# Design review: a nanobody against a FAS1 domain-containing protein

The target is a FAS1 domain-containing protein from Pseudomonadota, and the binder is a nanobody. Residues are numbered sequentially along each chain as shown.

Target sequence: MIMMTNAIEAAGFSVFARMLRTSPFGDLLQSGGPYTIFAPTDAAFSKFPLGAFRTLMEADEQLLRSVAGYHFAAGKVVSARFVGKRIRAVTYSGQSLIIDGRDGLRVNAAIIAQPDVLIGACVVHGIDGVLWPREPEALAR

Starting nanobody: QVQLVESGGALVQPGGSLRLSCAASGFTGEILRMRWYRQAPGKEREWVAGMIVFVDSTSYEDSVKGRFTISRDDARNTVYLQMNSLKPEDTAVYYCNVHSTRQYWGQGTQVTVSS

A model of the two together, with the target as the first chain:
Amino acid sequence: MIMMTNAIEAAGFSVFARMLRTSPFGDLLQSGGPYTIFAPTDAAFSKFPLGAFRTLMEADEQLLRSVAGYHFAAGKVVSARFVGKRIRAVTYSGQSLIIDGRDGLRVNAAIIAQPDVLIGACVVHGIDGVLWPREPEALAR
Amino acid sequence: QVQLVESGGALVQPGGSLRLSCAASGFTGEILRMRWYRQAPGKEREWVAGMIVFVDSTSYEDSVKGRFTISRDDARNTVYLQMNSLKPEDTAVYYCNVHSTRQYWGQGTQVTVSS
């Protein structure tokens, strides 16, 4: 069985795939979706402070889970559905994204530079920045 | 050795202001999150405010939004909690928490809001 993270890596999102394999989101990905996935390009990760990313991956599972889940929304939503619209989508971190297709395609502040990469029941939209959630404790009940 | 030293707790009247400080030293890894918690008598410790340091993202518990501000200095070795419009229900021991290679806690500083 080909894991979704292997397909994401094969599509050119190598750093993002590594983040997903380290996070507790691997079981969700094995269910096969349907998901809309906002995948930062490898170039988007190059602007991320190296020491902070390493520490995140090694030492802060709660934050890593929140960051990883913030890149996933339920359902398979191709980019044509965004055109001319501003959409609030709830992510698997519990926090919302703003997808804005009224003047180019954006998710929060990131540009959707590589839309509509189809992987099984999921769609991947390549983005030019990492999506950062609010502090995970802000969502505690 | 890692050290977190809180200061600034005091007795103040309702409507007053305080600035709490947490001086952090001895860290060998990157600091990811800096947070303030509080614990009132007979209650569980609760999260108050936090920041994700390297992206400068701040968040607040609903009851303190607009009244409290978390910040840190440019040297990134001290975190602050500016508390304005203080209410009696803000009375608690306030704890600094820093997440680096693990979570670290300060000793706490007492804030009492009473007329």

Every structure and every binding call here comes from computation; none has been measured.

1. Introducing Arg33 to Tyr and Asp56 to Gly, in CDR1 and CDR2, will raise predicted binding to the target, and this mutant replaces the starting design as the current lead. Arg33 forms salt bridges with target Asp60 and Glu135, hydrogen-bonds to Gln62 and lies against Leu63. After a shift in the pose, Tyr33 rests on target Leu63 and Trp132, and its side chain hydrogen-bonds to the backbone of Pro133. A likely reason is that an aromatic residue suits the exposed Trp132 better than a charged one. Residue 56 has no steady target contact before or after, so its share is unknown.

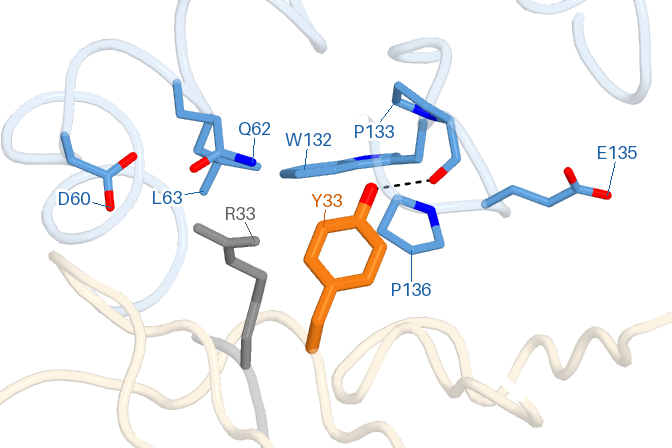
Arg33 to Tyr in close-up, old side chain gray, new one orange, with target residues including Leu63, Trp132 and Pro133 in blue. Throughout, dashed lines are the polar contacts of just the one model drawn; the description keeps to bonds found in a majority of the models.

2. The outcome of Tyr33 to Ala with Phe54 to Tyr is a large predicted loss of binding to the target, so the current lead stays. In the lead, Tyr33 covers target Leu63 and Trp132, while Phe54 in CDR2 sits among Phe48, Pro49, Ala52 and Trp132. The mutant gives no pose that can be trusted, so there are no new contacts to read. Ala is probably too small to replace what Tyr33 covers, but the added hydroxyl at position 54 may also contribute.

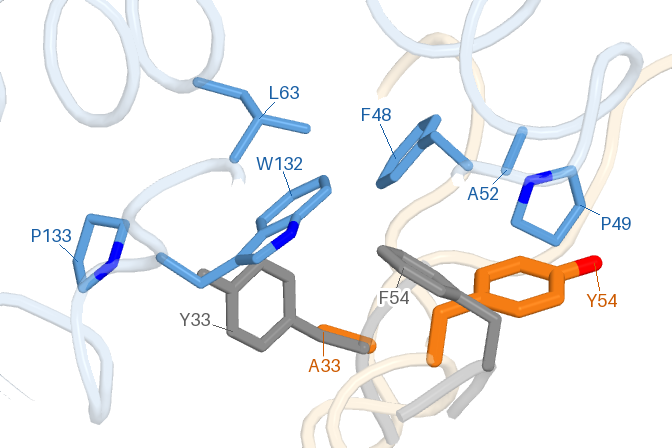
Tyr33 to Ala and Phe54 to Tyr in close-up, with target residues including Phe48, Pro49, Leu63 and Trp132.

3. The complex between the target and the Gly29 to Lys, Leu32 to Thr, Arg35 to Met variant is predicted to bind far less tightly than the current lead, which is kept. All three mutations are in CDR1. In the lead, Gly29 only grazes target Thr55, Leu32 nestles against Ala52, Thr55 and Leu56, and Arg35 lies along Pro136. Again the model settles on no reliable pose. Thr is smaller and more polar than Leu, which may weaken the hold on that patch, though the three mutations cannot be separated.

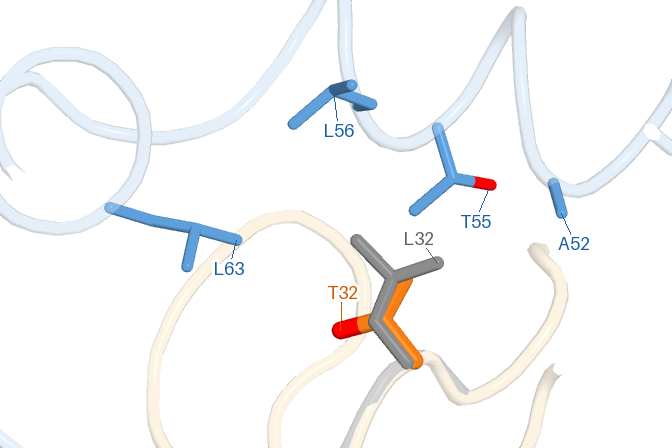
Leu32 to Thr in close-up, with the variant laid onto the earlier design's pose and target residues Ala52, Thr55, Leu56 and Leu63 drawn.

4. Introducing Gly29 to Phe, Tyr33 to Leu and His99 to Arg will leave predicted binding to the target about where it was, and the current lead is not replaced. Phe29 now rests on target Thr55 and Glu58. Leu33 touches Trp132 and Pro136 but loses the hydrogen bond to Pro133. In CDR3, His99 hydrogen-bonds to Asp60, whereas Arg99 forms salt bridges with Asp60 and Glu137; both lie against Leu63. Binder Arg35 also gains a salt bridge with Glu137, while Arg35 and Trp47 come away from Pro136. Gains and losses may roughly cancel.

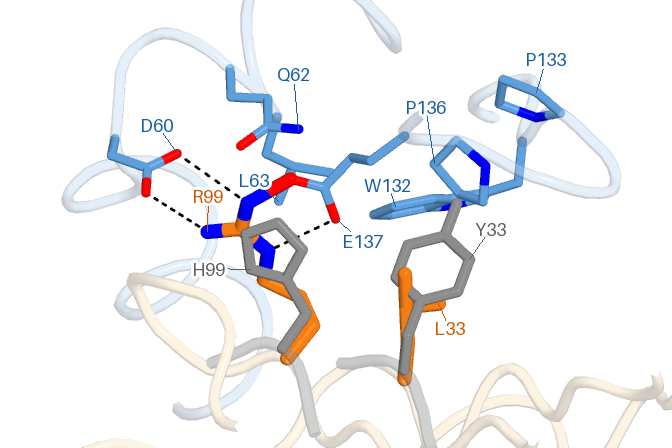
Tyr33 to Leu and His99 to Arg in close-up, with target residues including Asp60, Leu63, Trp132 and Glu137.

5. The outcome of Tyr33 to Arg with His99 to Tyr is a large predicted loss of binding to the target, and the mutant is dropped. The binder takes up a different pose. Arg33 forms a salt bridge with target Asp60 and touches Leu56, giving up Leu63, Trp132 and Pro133. Tyr99 lies on Leu56 and Ala59, without the hydrogen bond that His99 makes to Asp60. One new salt bridge apparently does not repay these losses, though either mutation could be the main cause.

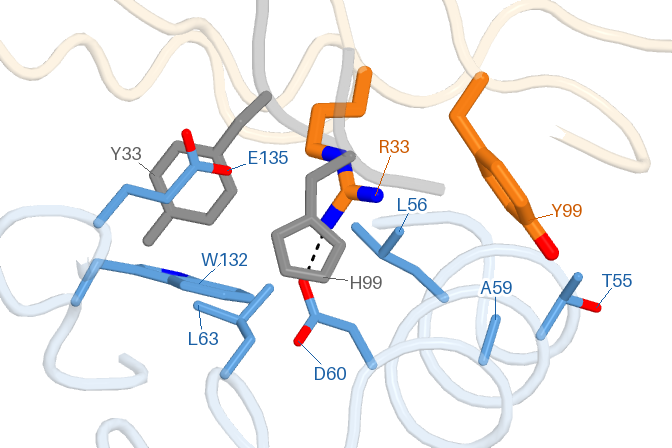
Tyr33 to Arg and His99 to Tyr in close-up, with target residues including Leu56, Ala59, Asp60 and Trp132.

6. The complex between the target and the Tyr33 to Arg, Thr101 to Ser variant is predicted to bind less tightly than the current lead, which stands. Arg33 regains the starting design's salt bridges with target Asp60 and Glu135 and its hydrogen bond to Gln62. In CDR3, Thr101 rests on Glu58 and shares a backbone-to-backbone hydrogen bond with Asp60; Ser101 keeps only slight contact with Thr55 and Ala59. The pose shifts, and binder Arg35 and Trp47 leave Pro136. The charged contacts of Arg33 seem not to make up for what is lost, but the Ser101 effect is mixed in.

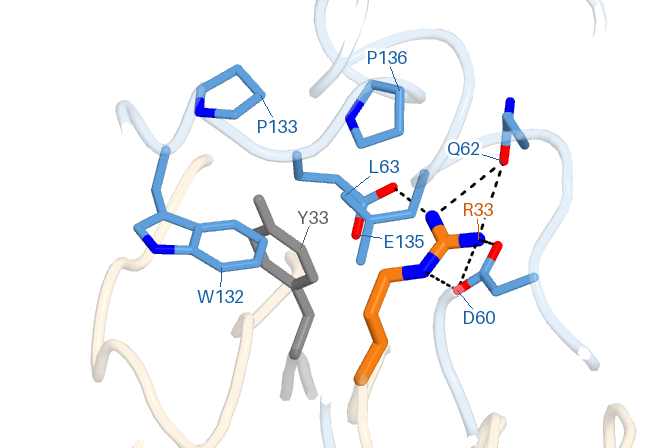
Tyr33 to Arg in close-up, with target residues including Asp60, Gln62, Trp132 and Glu135.

7. Introducing Ile52 to Leu and Phe54 to Arg, both in CDR2, will sharply lower predicted binding to the target, so the current lead holds. Leu52 keeps the contact that Ile52 has with target Trp132. Arg54 still touches Phe48 and Pro49 but loses Ala52 and Trp132. A charged side chain probably suits this largely nonpolar patch poorly. The unchanged contact at position 52 points toward position 54 as the source, without proving it.

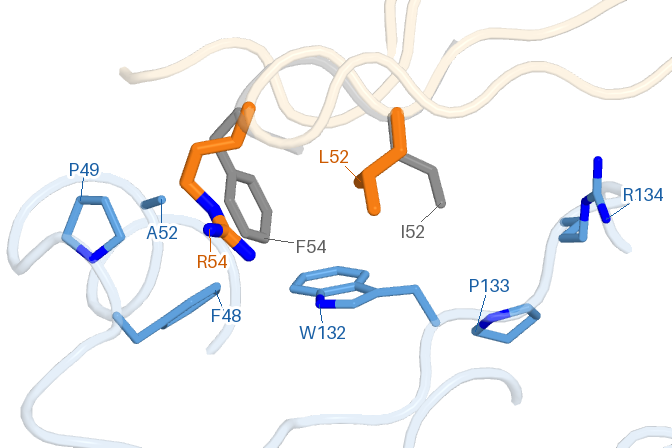
Ile52 to Leu and Phe54 to Arg in close-up, with target residues including Phe48, Pro49, Ala52 and Trp132.

8. The outcome of Tyr33 to Ser with Arg102 to Ser is a large predicted loss of binding to the target, and neither mutation is carried forward. Tyr33 has the contacts described above with target Leu63, Trp132 and Pro133, while Arg102 in CDR3 makes only marginal contact with Asp60. No dependable pose emerges for the mutant. Ser is much smaller than Tyr and probably leaves much of that surface uncovered, although losing the positive charge at position 102 may matter too.

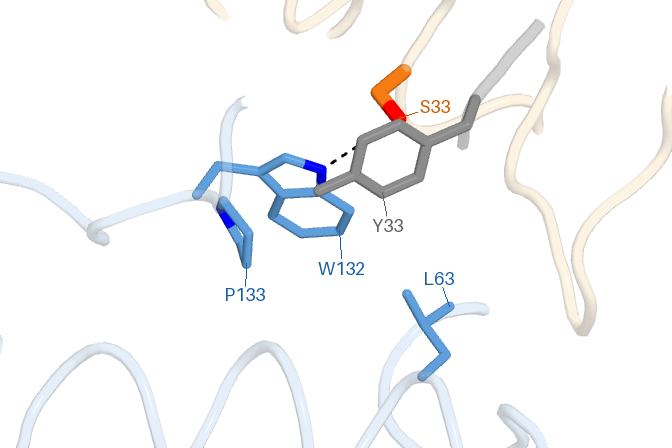
Tyr33 to Ser in close-up, with target residues Leu63, Trp132 and Pro133.

9. The complex between the target and the Gly29 to Ser, His99 to Arg variant is predicted to bind more tightly than the current lead, and it takes over that role. Ser29, like Gly29, only brushes target Thr55. Arg99 replaces a hydrogen bond to Asp60 with salt bridges to Asp60 and Glu137, and stays against Leu63. Binder Arg35 also gains a salt bridge with Glu137, and Tyr37 reaches Pro136, while Tyr33 lets go of Leu63. The positive charge of Arg99 between two acidic residues is the likeliest reason, though Ser29 is not tested apart.

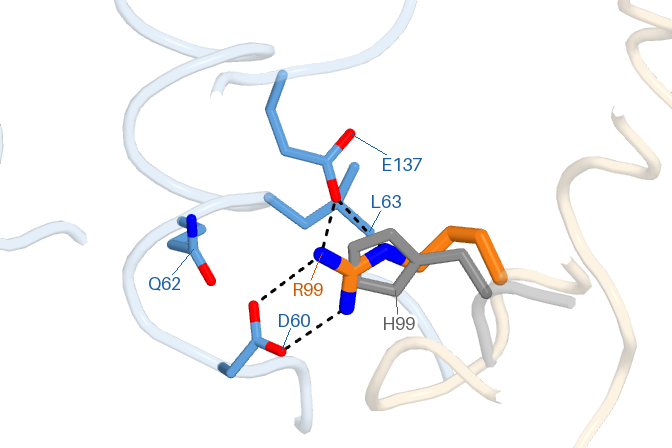
His99 to Arg in close-up, with target residues Asp60, Gln62, Leu63 and Glu137.

10. Introducing Glu30 to Thr and Tyr33 to Ile, both in CDR1, will lower predicted binding to the target, so the mutant is set aside. Thr30 keeps Glu30's contacts with target Gly51 and Ala52 and its backbone hydrogen bond to Thr55, and its side chain adds one to the backbone of Gly51. Ile33 touches only Pro136, where Tyr33 lies on Trp132 and Pro133 and hydrogen-bonds to the Pro133 backbone. Ile has no polar group to replace that bond, a plausible reason for the drop.

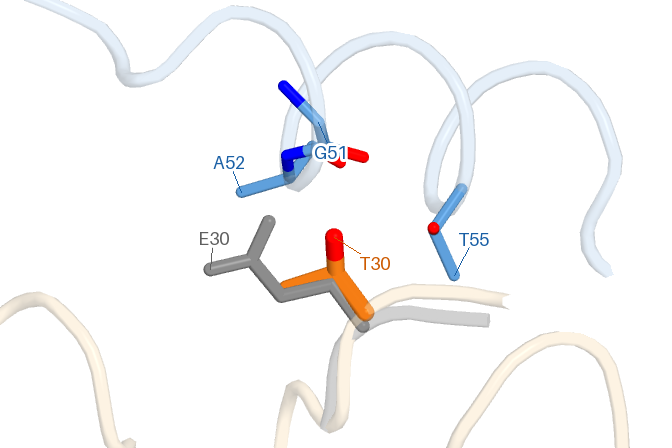
Glu30 to Thr in close-up, with target residues Gly51, Ala52 and Thr55.

11. The outcome of Ser29 to Tyr with Leu32 to Ala is a large predicted loss of binding to the target, and the current lead remains. Tyr29 gains contact with target Arg54 and Glu58. Ala32 merely skims Thr55 and Trp132, where Leu32 sits firmly on Ala52 and Thr55. The pose shifts, costing binder Arg35 its salt bridge with Glu137 and freeing Tyr37 and Trp47 from Pro136. Ala is probably too small to do Leu32's work, though Tyr29 may also disturb the fit.

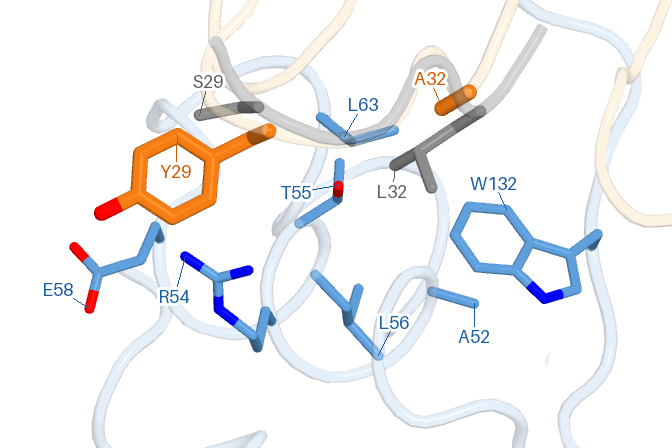
Ser29 to Tyr and Leu32 to Ala in close-up, with target residues including Ala52, Arg54, Thr55 and Glu58.

12. The complex between the target and the Glu30 to Pro, Phe54 to Pro variant is predicted to bind far less tightly than the current lead, which is retained. Pro30 still rests on target Gly51 and Ala52 but loses the backbone hydrogen bond to Thr55. Pro54 keeps Trp132 and loses Phe48, Pro49 and Ala52. Binder Arg35 also loses its salt bridge with Glu137. Pro is smaller than Phe and not aromatic, so it likely fills the CDR2 contact poorly; how much each Pro costs is unresolved.

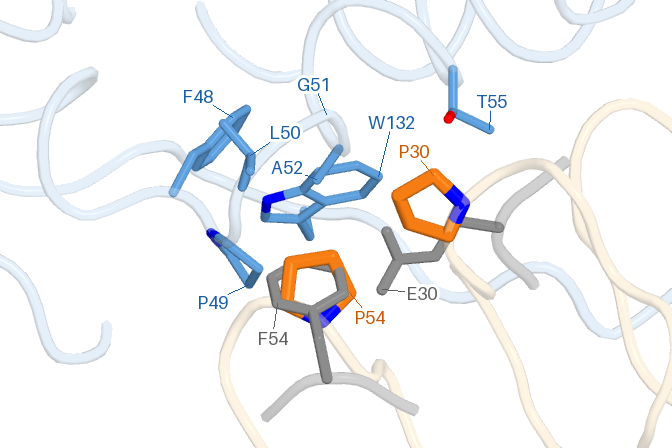
Glu30 to Pro and Phe54 to Pro in close-up, with target residues including Phe48, Pro49, Ala52 and Thr55.

13. Introducing Leu32 to Tyr and Ser100 to Asp will sharply lower predicted binding to the target, and the current lead is unchanged. Leu32 rests on target Ala52 and Thr55, while Ser100 in CDR3 has only faint contact with Thr55 and Leu63. The mutant's pose is too uncertain to interpret. Tyr is bulkier and more polar than Leu, so it may not fit the same place, but the new negative charge at position 100 is an equally open explanation.

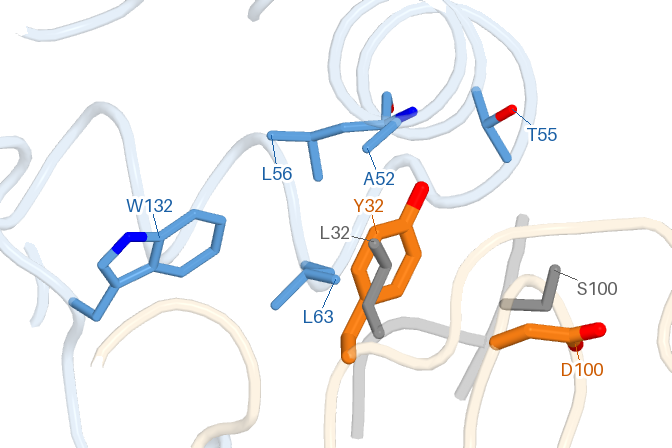
Leu32 to Tyr and Ser100 to Asp in close-up, with target residues including Ala52, Thr55, Leu63 and Trp132.

14. The outcome of Ser57 to Ile, Ser59 to Gly and Thr101 to Phe is a large predicted loss of binding to the target, so none of the three is kept. Ile57 gains target Trp132 and Pro136. Gly59 loses the side-chain hydrogen bond that Ser59 makes to the backbone of Arg134. Phe101 still touches Thr55 and Glu58, but the backbone hydrogen bond with Asp60 is gone. The pose shifts, and Leu32 leaves Ala52 and Thr55. Gly has no side chain to replace Ser59's bond, which probably contributes, but three mutations share the result.

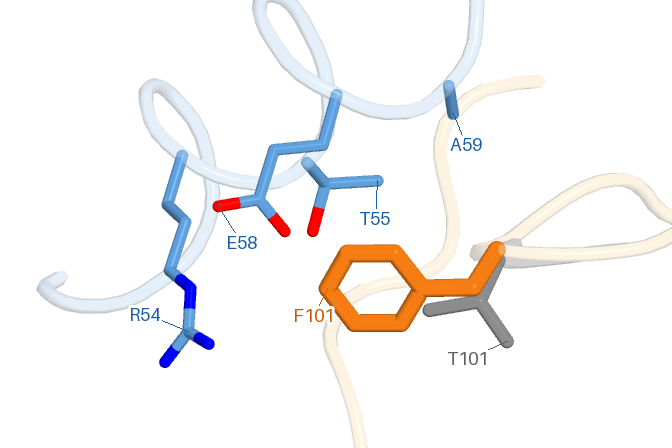
Thr101 to Phe in close-up, with the old binder laid onto the new pose and target residues Arg54, Thr55, Glu58 and Ala59 drawn.

15. The complex between the target and the Ser100 to His, Arg102 to Lys variant is predicted to bind less tightly than the current lead, which is kept. His100 now lies on target Thr55, and Lys102 makes the same slight contact with Asp60 as Arg102. Elsewhere, binder Arg35, Tyr37 and Trp47 all leave Pro136, while Tyr33 reaches it and Gln103 meets Glu137. The lost contacts at Pro136 may matter, but the contacts as a whole do not clearly explain the drop.

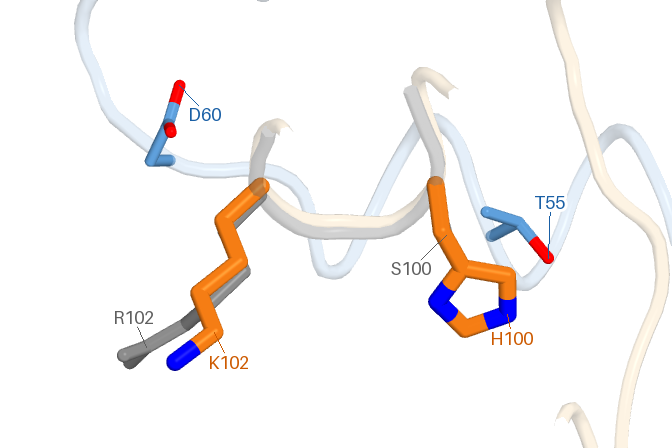
Ser100 to His and Arg102 to Lys in close-up, with target residues Thr55 and Asp60.

16. Introducing Glu30 to Tyr, Tyr33 to Asn and Phe54 to Trp will raise predicted binding to the target, and this mutant becomes the current lead. Tyr30 keeps Gly51, Ala52 and the backbone hydrogen bond to Thr55, and adds target Pro49. Asn33 hydrogen-bonds to Trp132 but gives up Tyr33's contacts with Pro133. Trp54 stays on Phe48 and Pro49, though not on Ala52 or Trp132, and Leu32 gains Trp132. The aromatic ring of Tyr30 probably suits the Pro49 surface, but the three mutations are not separated, and the others may be offsetting a cost at Asn33.

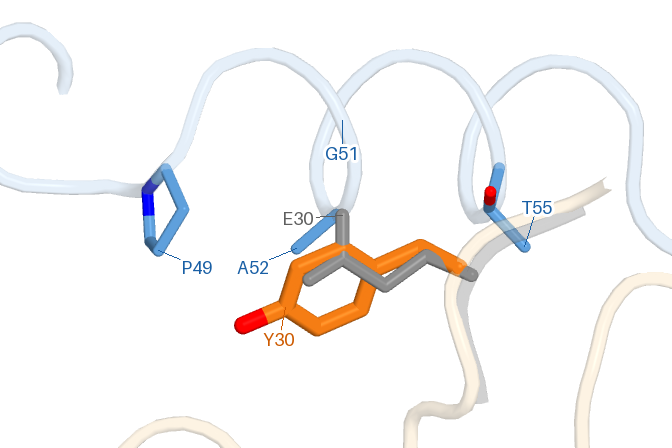
Glu30 to Tyr in close-up, with target residues Pro49, Gly51, Ala52 and Thr55.

That last mutant is the overall best, predicted to bind far more tightly than the starting design. It carries Ser29, Tyr30, Asn33, Trp54, Gly56 and Arg99.

Final nanobody: QVQLVESGGALVQPGGSLRLSCAASGFTSYILNMRWYRQAPGKEREWVAGMIVWVGSTSYEDSVKGRFTISRDDARNTVYLQMNSLKPEDTAVYYCNVRSTRQYWGQGTQVTVSS

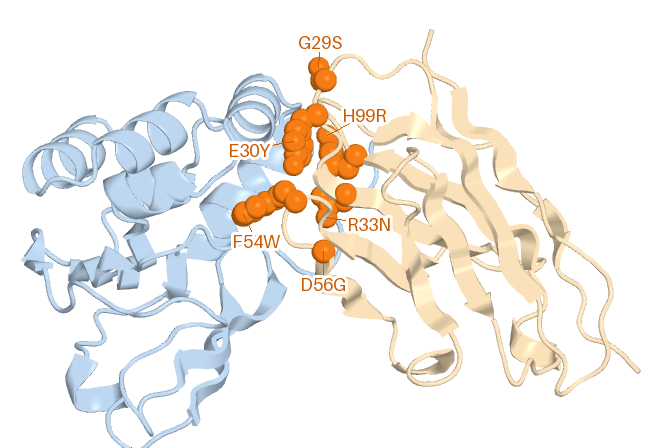
The whole final complex, target in pale blue and binder in pale orange, with side chains that differ from the start shown as orange spheres.

What this target wants, as far as the predictions favor anything, is a nonpolar and aromatic face on one side and well-placed positive charge on the other. At position 54, a large aromatic side chain, Phe or Trp, meets target Phe48 and Pro49; Tyr, Arg and Pro all come with large predicted losses, though always alongside another mutation. Position 32 favors Leu against Ala52 and Thr55, since Thr, Ala and Tyr each appear in much weaker mutants, again in company. Position 30 can take Tyr, which adds Pro49 while keeping the backbone bond to Thr55.

Position 33 faces Trp132 and is less simple. Tyr does well, and Asn does well beside Tyr30 and Trp54. Leu is tolerated in a mutant that also has Arg99, while Ala, Ser, Ile and a return to Arg all accompany losses. Position 99 favors Arg, which can pair with Asp60 and Glu137; Arg35 supports it at Glu137 and Pro136.

The predictions also favor leaving Ser59 and Thr101 alone, as mutants that change them lose hydrogen bonds to Arg134 or Asp60. The things to avoid are charge at position 54, small or polar replacements for Leu32, and changes that pull Arg35, Tyr37 and Trp47 away from Pro136. Since every mutant here combines mutations, testing them singly, above all Asn33, would firm up these lessons.